# How a nanobody meets a BFN domain

The starting design is a nanobody that sits against a BFN domain-containing protein from Thermoprotei, touching it with all three binding loops, CDR1 to CDR3. Every structure and binding change here is computed, with nothing measured at the bench.

Target: MVRYLKAELVGLLETVDSYGQVVGIMLIGAEEWGDKAVPIIIGAAETLSIKKGMGEIDFPRPLSHDLFIDILEALGATVEKVTIDALVSSTYTATVYIKDKDGKTHSFDARPSDAVALAVRVNAPIFIADNLEKYAEDLRKYIPPPSGKVTEE

Starting nanobody: QVQLVESGGGLVQAGGSLRLSCAASGFTDRIKLLAWFRRAPGKEREFVAAIFRNLPFDFYTDSVKGRFTISRDHAKNTVSLQMNSLRPEDTAVYYCAASHFLTSEAEEYAYWGQGTRVTVSA

Predicted starting complex, target first:
């Protein structure tokens, strides 16, 4: 049985892929992993959506994930939790758990980026499979040099 | 309506200690990182230290490692900076700040306090 840990979205960075396109890196951490987090490459549109869902940017028109949440709420459903489950053929997999108006839970396969985009909008808990720790990297690799270095050169 | 209010600044002699505190209110669960920055006269804000709200991870700029300790109190929703072995070059206005993500770049911090002045005399 796969064990899940309570997880946090601790970083969201932008980089450029081998085709010259902007992509995001989600850093998913857990208390049990201390100073390590799993880096997950995601698309630019999903990066934008997560930034909006976190309140980092103000985007006046609803994005697809905003509309999805609005529809769920109108139907009396909620995002119960999301899980990041496995790395299969270089692709991370996730599951979104939806509780309907009658209290029944439904599970849906999803990209981690979409699962997180939904979770951050409603503060749903994120979990990560414990065995993904082997893909976790030191968070210090993703910290740029501190601001305020002396530039009087 | 996120609010950050610093306290604990003052005048202290070199070699002394001081504890800054930052009371936070109006936070959403999306705010993950709390930090201290400082601005010396005539200089830009510089990163001092940061700590995650919900993970056991903190980090420091090199010039304060071993002397300063950042800590948090979940129940009071506060973050503190214990400053030991203070030097005149630590003289600055110290700011509490909050961010959604891991960063040491001031531009990426969305919320700022008004600052508390620390003066370290020779």
């Amino acid at each position: 049985m796969v064990r899940y840990l309570k997880a946090e979205l601790v970083g969201l960075l932008e980089t450029v892929d081998s085709y010259g396109q902007v992509v995001g890196i989600m850093l998913i951490g857990a208390e049990e992993w201390g100073d390590k987090a799993v880096p997950i490459i995601i698309g630019a549109a999903e990066t934008l959506s997560i930034k909006k869902g976190m309140g980092e940017i103000d985007f006046p028109r609803p994005l697809s994930h905003d509309l999805f949440i609005d529809i769920l709420e109108a139907l009396g459903a909620t995002v119960e939790k999301v899980t990041i489950d496995a790395l299969v053929s270089s692709t991370y997999t996730a599951t979104v758990y939806i509780k309907d108006k009658d209290g029944k839970t439904h599970s849906f396969d999803a990209r981690p980026s979409d699962a997180v985009a939904l979770a951050v909008r409603v503060n749903a808990p994120i979990f990560i499979a414990d065995n993904l720790e082997k893909y976790a990297e030191d968070l210090r690799k993703y910290i740029p040099p501190p601001s305020g270095k002396v530039t009087e050169e | 309506q996120v609010q950050l209010v610093e306290s604990g600044g003052g005048l202290v002699q070199a070699g002394g200690s001081l504890r800054l505190s930052c009371a936070a209110s109006g936070f959403t669960d999306r705010i993950k990182l709390l930090a201290w920055f400082r601005r010396a006269p005539g200089k830009e804000r510089e990163f001092v230290a940061a700590i995650f709200r919900n993970l056991p991870f903190d980090f420091y700029t090199d010039s304060v490692k071993g002397r300063f300790t950042i800590s948090r109190d979940h129940a009071k929703n506060t973050v503190s900076l214990q400053m030991n072995s203070l030097r005149p070059e630590d003289t600055a206005v110290y700011y509490c700040a909050a961010s959604h993500f891991l960063t040491s770049e001031a531009e990426e911090y969305a919320y700022w306090g008004q600052g508390t002045r620390v003066t370290v005399s020779a």

In CDR1, Arg30 hydrogen-bonds to the target's backbone and Lys32 forms a salt bridge with target Glu8. CDR2 lays hydrophobic side chains against target Val10, Leu139 and Ile143. In CDR3, His100 and Phe101 lean on target Met54 and Glu56, while Leu102 pairs its backbone with that of target Val10.

Numbering is sequential, with no antibody scheme. Each swap is made in the parent sequence, the best nanobody so far.

## Polar positions across the loops

Histidine 100 to arginine: good idea or bad idea for binding?

Result: Bad idea; predicted binding drops sharply. His100 rests against target Met54, Gly55 and Glu56, but the arginine design has no reliable placement. Despite the nearby glutamate, a long, charged chain may fit less well than a ring.

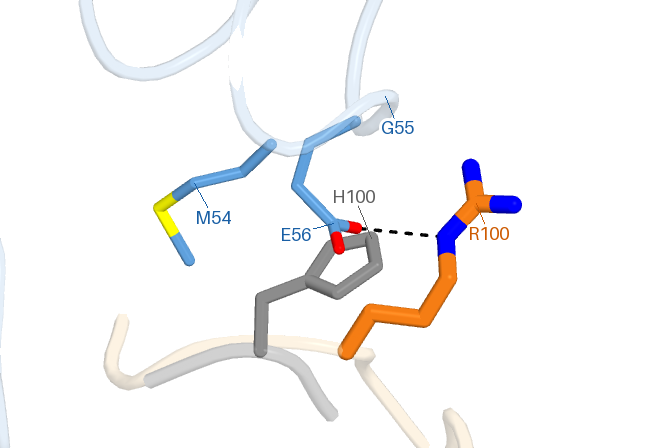
Histidine 100 to arginine, with the old side chain gray, the new one orange, and target Met54, Gly55 and Glu56 blue. Dashes in these pictures mark polar contacts in a single prediction; the text follows the consensus of the predictions, so the two can differ.

True or false: aspartate 58 to arginine would cost the nanobody some binding.

Result: True, much of the predicted binding is lost. Asp58 in CDR2 only grazes target Arg140, yet the swap leaves the complex uncertain. Repulsion between the two arginines is a plausible cause.

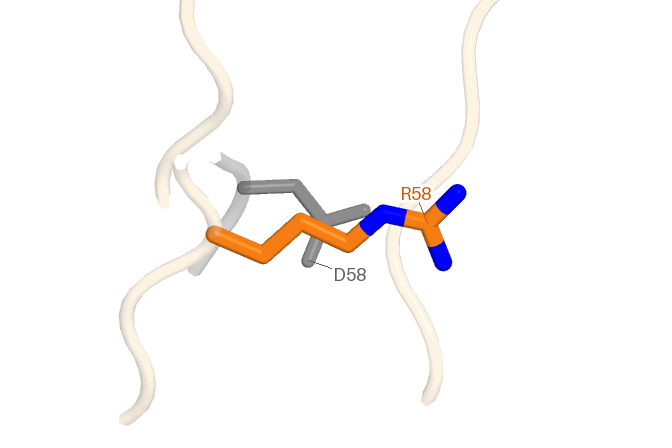
Aspartate 58 to arginine, with no target residue close enough to draw.

With arginine 30 to lysine, is binding stronger or weaker?

Result: Stronger in the prediction, and this becomes the parent sequence. Arginine hydrogen-bonds to the backbone of target Gly53, Val120 and Arg121. Lysine keeps the Val120 bond and the packing against target Met54, while nanobody Leu102 gains contact with target Tyr142. The slimmer tip may let the loops settle better.

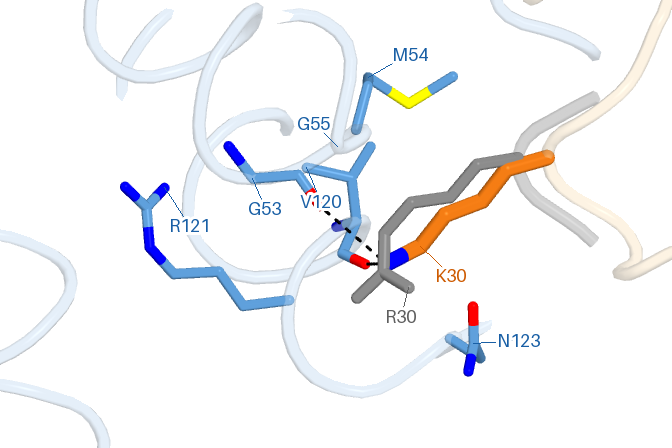
Arginine 30 to lysine, near target Gly53, Met54, Val120 and Arg121.

Which direction does binding move with lysine 30 to asparagine?

Result: Nowhere much; predicted binding stays about flat, and lysine remains. Asparagine still touches target Met54 and bonds to its backbone in place of target Val120's, suggesting that the charge is dispensable.

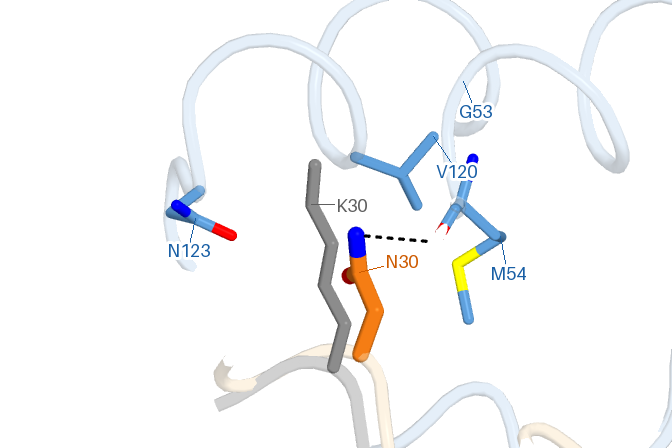
Lysine 30 to asparagine, beside target Met54 and Val120.

Is alanine 110 to lysine a good idea or a bad one?

Result: A good one; predicted affinity rises, and the swap is kept. Alanine makes no lasting contact from this CDR3 position, whereas lysine hydrogen-bonds to the backbone of target Gly55 and Glu56. Nanobody His100 also gains a bond to that glutamate. Lysine's reach and polar tip probably help.

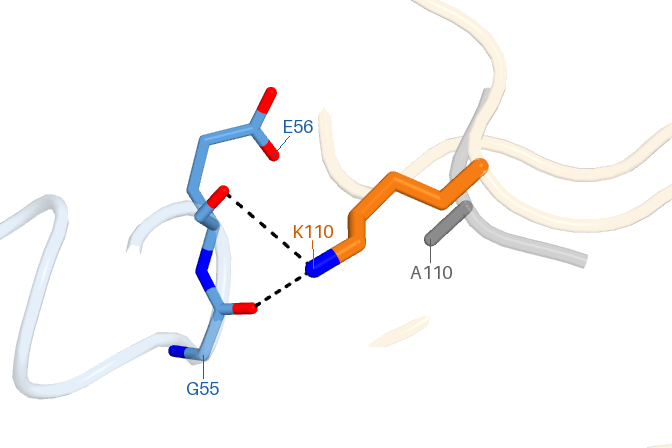
Alanine 110 to lysine, with target Gly55 and Glu56.

## The hydrophobic contacts of CDR2 and CDR3

True or false: phenylalanine 101 to glutamate would weaken binding.

Result: True, and the predicted loss is large. The ring nestles among target Leu9, Gly11, Leu12, Met54 and Glu56, and no convincing complex emerges without it. Burying a negative charge in this largely nonpolar spot, beside another glutamate, is likely costly.

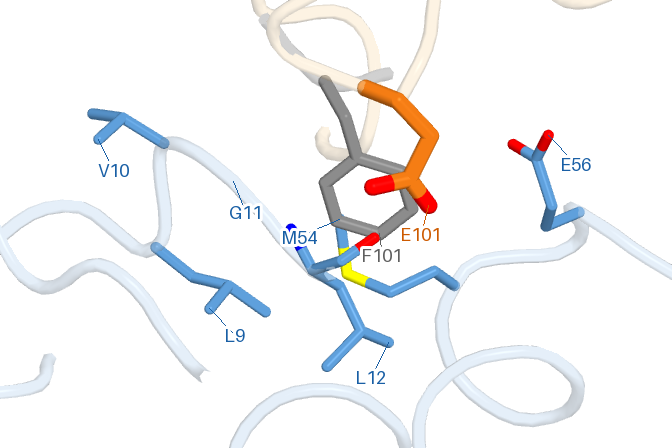
Phenylalanine 101 to glutamate, laid onto the earlier design's pose, among target Leu9, Leu12, Met54 and Glu56.

Pick the word for phenylalanine 57 to asparagine plus phenylalanine 59 to leucine: stronger or weaker?

Result: Far weaker, as modelled. Phe57 covers target Asp35, Leu139, Arg140 and Ile143, and Phe59 also meets that isoleucine. The new design cannot be placed with confidence. Lost hydrophobic coverage may be why, though the two swaps cannot be judged separately.

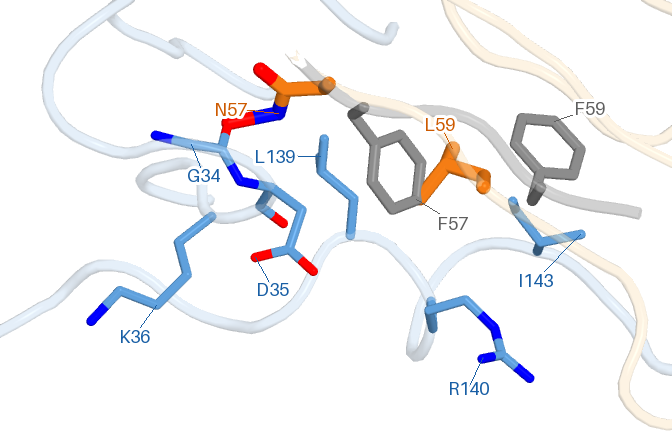
Phenylalanine 57 to asparagine and phenylalanine 59 to leucine, near target Asp35, Leu139, Arg140 and Ile143.

Which way does binding go with phenylalanine 52 to leucine?

Result: Upward in the prediction, so Leu52 joins the parent sequence. Both side chains touch target Val10, but neighbouring Leu55 now reaches target Glu8 and Gly29, and nanobody Asp58 makes a backbone hydrogen bond to target Arg140. A smaller hydrophobic residue seems to let CDR2 sit closer.

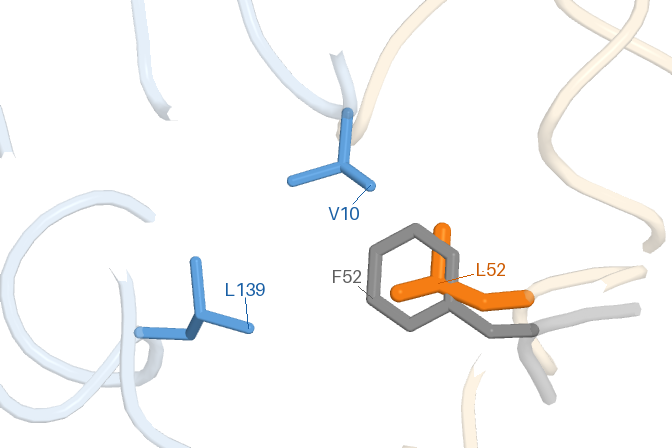
Phenylalanine 52 to leucine, with target Val10 and Leu139.

Phenylalanine 101 to glutamate, now alongside Leu52: good idea or bad?

Result: Bad; computed binding again falls steeply. The ring's contacts, from target Leu9 across to Met54 and Glu56, give way to an unresolved interface. The change in CDR2 apparently cannot compensate.

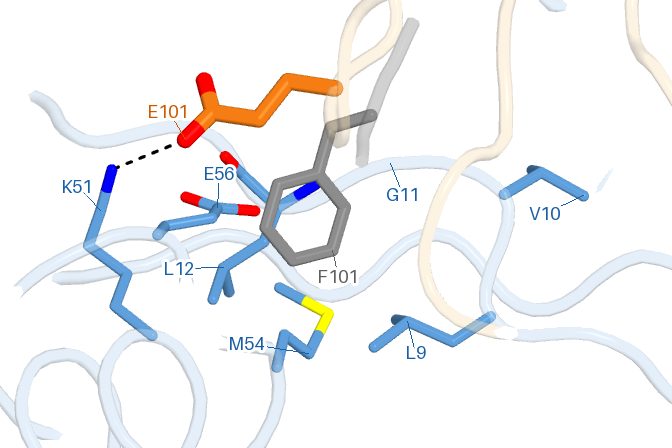
Phenylalanine 101 to glutamate, near target Leu9, Leu12, Lys51, Met54 and Glu56.

## CDR3 and its neighbours

True or false: serine 104 to alanine with glutamate 108 to lysine would cost some binding.

Result: False; the design gains predicted binding, and both swaps carry forward. Serine's hydrogen bond to the backbone of target Pro144 goes, leaving alanine brushing target Ile143, Pro144 and Pro146. Neither residue at 108 holds a contact, though nanobody His100 regains its touch on target Gly55. These contacts do not clearly explain the gain or credit either swap.

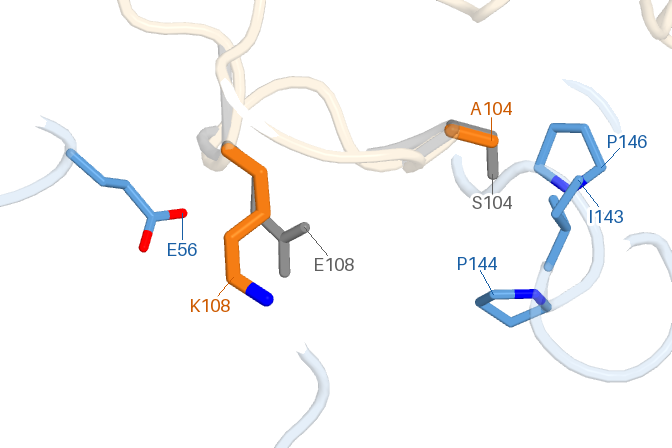
Serine 104 to alanine and glutamate 108 to lysine, with target Glu56, Ile143, Pro144 and Pro146.

Stronger or weaker: phenylalanine 59 to isoleucine together with histidine 100 to threonine?

Result: Weaker, by prediction. Residue 59 shifts from target Ile143 to Arg140. Thr100 bonds to target Glu56 but lacks histidine's bond to the target Met54 backbone and its contact with Gly55. Nanobody Lys30 also trades a bond to target Gly53 for one to Asn123. Losing either ring could be responsible.

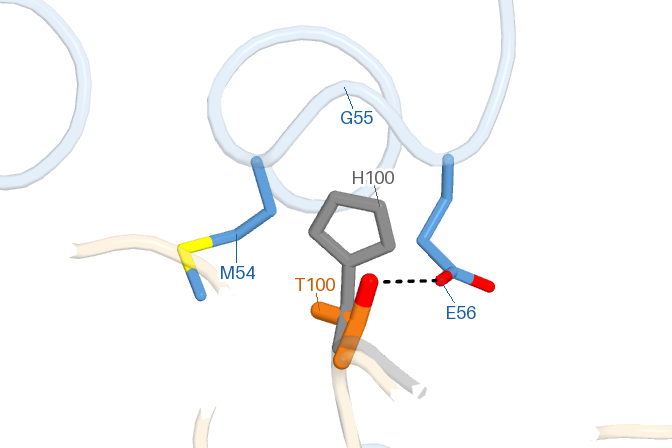
Histidine 100 to threonine, beside target Met54, Gly55 and Glu56.

Where does binding move with histidine 100 to tyrosine?

Result: It is predicted to stay about level, so histidine stays. Tyrosine covers the same target stretch, Met54 to Glu56, with the hydrogen bond moving from the backbone of Met54 to that of Gly55. Either polar ring appears to suit this surface.

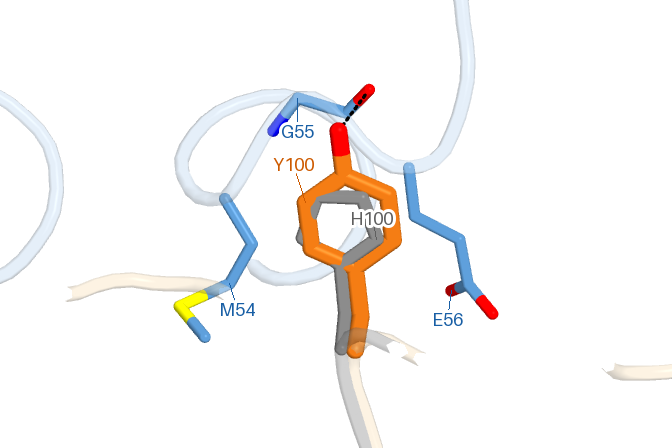
Histidine 100 to tyrosine, beside target Met54, Gly55 and Glu56.

Leucine 52 to threonine: good idea or bad idea?

Result: Bad idea; expected affinity falls a long way. Leucine presses on target Val10, while the threonine design finds no dependable position. Threonine is probably too short and polar for that patch.

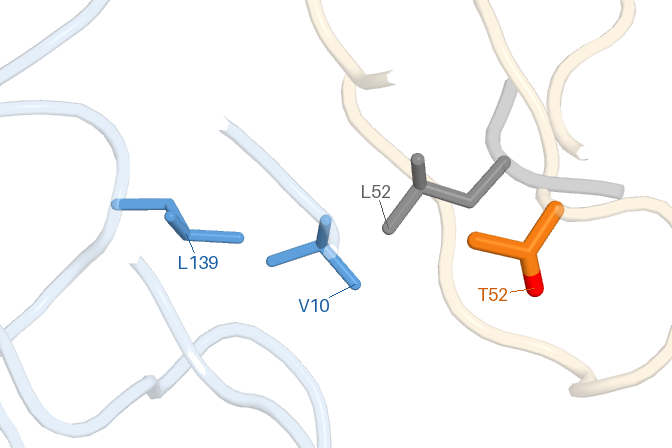
Leucine 52 to threonine, with target Val10 and Leu139.

True or false: alanine 104 to isoleucine plus lysine 110 to tyrosine would reduce binding.

Result: True, modelled binding declines. Ile104 sits against target Pro144 and Pro146, which alanine only skims. Tyr110 touches target Glu56 but gives up lysine's bond to the target Gly55 backbone. The added bulk, the lost bond or both may matter.

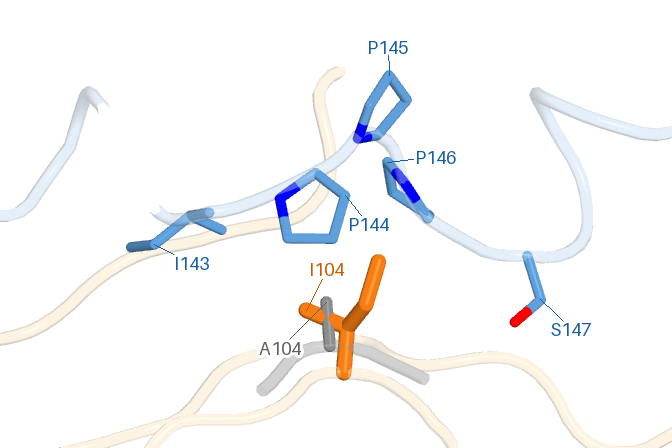
Alanine 104 to isoleucine, along target Ile143 to Ser147.

And alanine 104 to threonine alone: stronger or weaker?

Result: Weaker, as computed. Threonine turns a light touch on target Pro146 into firmer packing, and new contacts form elsewhere with target Val10 and Val150. However, nanobody Lys32 and His100 both lose their packing against target Met54. A branched side chain here may nudge the nanobody out of its seat.

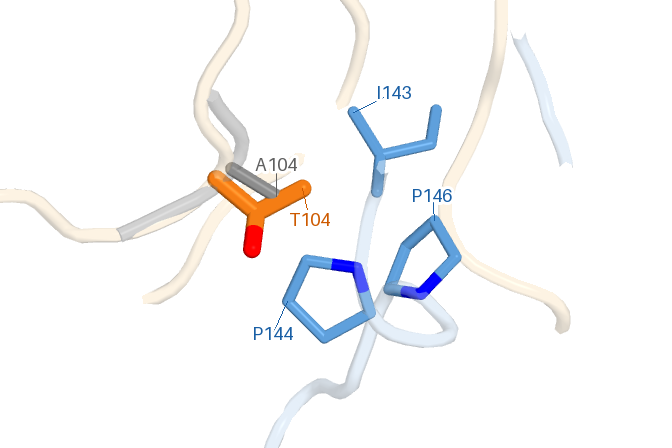
Alanine 104 to threonine, near target Ile143, Pro144 and Pro146.

## Along the target's backbone

Which direction does binding take with leucine 102 to tyrosine?

Result: Steeply downward in the prediction. Leu102 pairs with the backbone of the target strand at Val10 and tucks against target Leu139 and Ile143. Tyrosine yields no trustworthy arrangement, perhaps because its ring cannot fit a space that suits leucine.

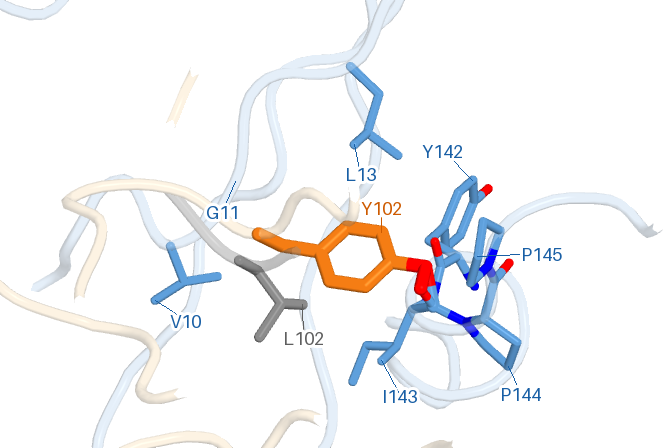
Leucine 102 to tyrosine, among target Val10, Gly11, Tyr142 and Ile143.

Phenylalanine 101 to histidine with leucine 102 to isoleucine: good idea or bad?

Result: Bad; predicted binding drops heavily. His101 gains a hydrogen bond to target Glu56 but loses phenylalanine's contacts with target Leu9 and Met54. Ile102 keeps leucine's contacts and adds packing against target Val10. That points toward position 101, although neither swap is tested alone.

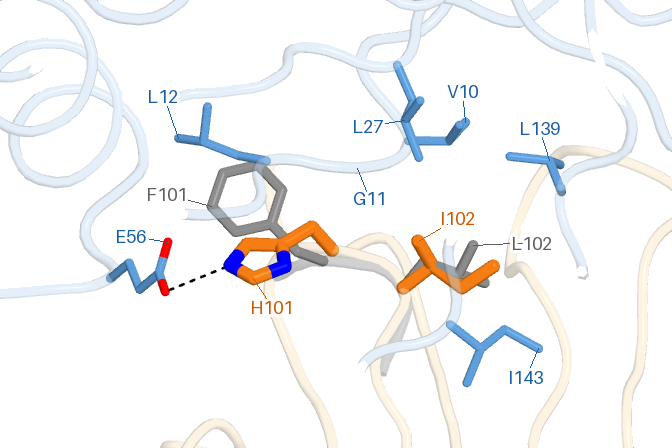
Phenylalanine 101 to histidine and leucine 102 to isoleucine, with target Val10, Leu12, Glu56, Leu139 and Ile143.

True or false: lysine 30 to asparagine would cost the current parent sequence some binding.

Result: False; predicted binding is roughly retained, and lysine stays. Asparagine drops the bond to target Gly53 but still touches target Met54 and bonds to the target Val120 backbone, which seems sufficient.

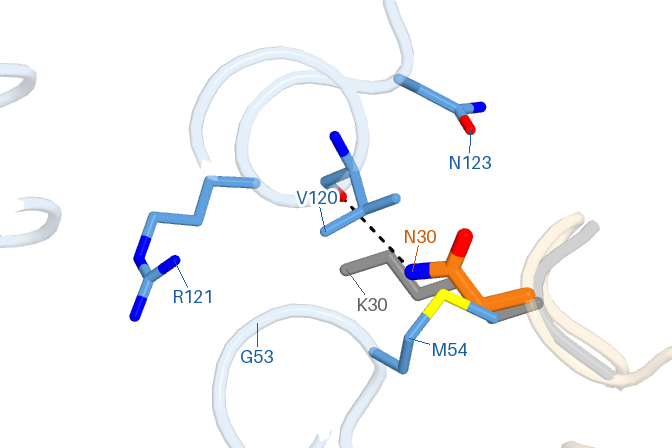
Lysine 30 to asparagine, near target Gly53, Met54 and Val120.

## The whole interface

The best design carries arginine 30 to lysine, phenylalanine 52 to leucine, serine 104 to alanine, glutamate 108 to lysine and alanine 110 to lysine. It is predicted to bind far better than the start, with a confidently modelled interface.

Its sequence: QVQLVESGGGLVQAGGSLRLSCAASGFTDKIKLLAWFRRAPGKEREFVAAILRNLPFDFYTDSVKGRFTISRDHAKNTVSLQMNSLRPEDTAVYYCAASHFLTAEAEKYKYWGQGTRVTVSA

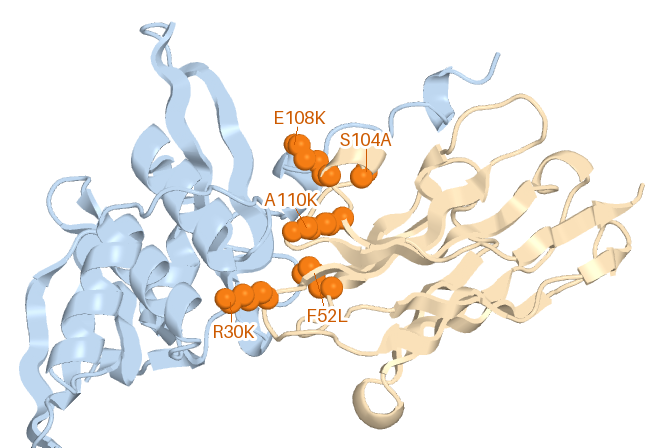
The final complex, with the target pale blue, the nanobody pale orange and side chains that differ from the start as orange spheres.

The predictions favor a closely fitted hydrophobic core: Phe101 against target Leu9, Leu12 and Met54, Leu52 on target Val10, and Leu102, Phe57 and Phe59 around target Ile143. The last two are only tested in paired swaps, so their individual roles are less certain.

Around that core, they favor hydrogen bonds to the target's backbone, from lysine or asparagine at 30, histidine or tyrosine at 100, and lysine at 110. Position 104 fares best as a small alanine, a swap that arrives together with Lys108.

They argue against arginine at 58 or 100, a negative charge at 101, a short polar residue at 52, a large ring at 102 and branched side chains at 104.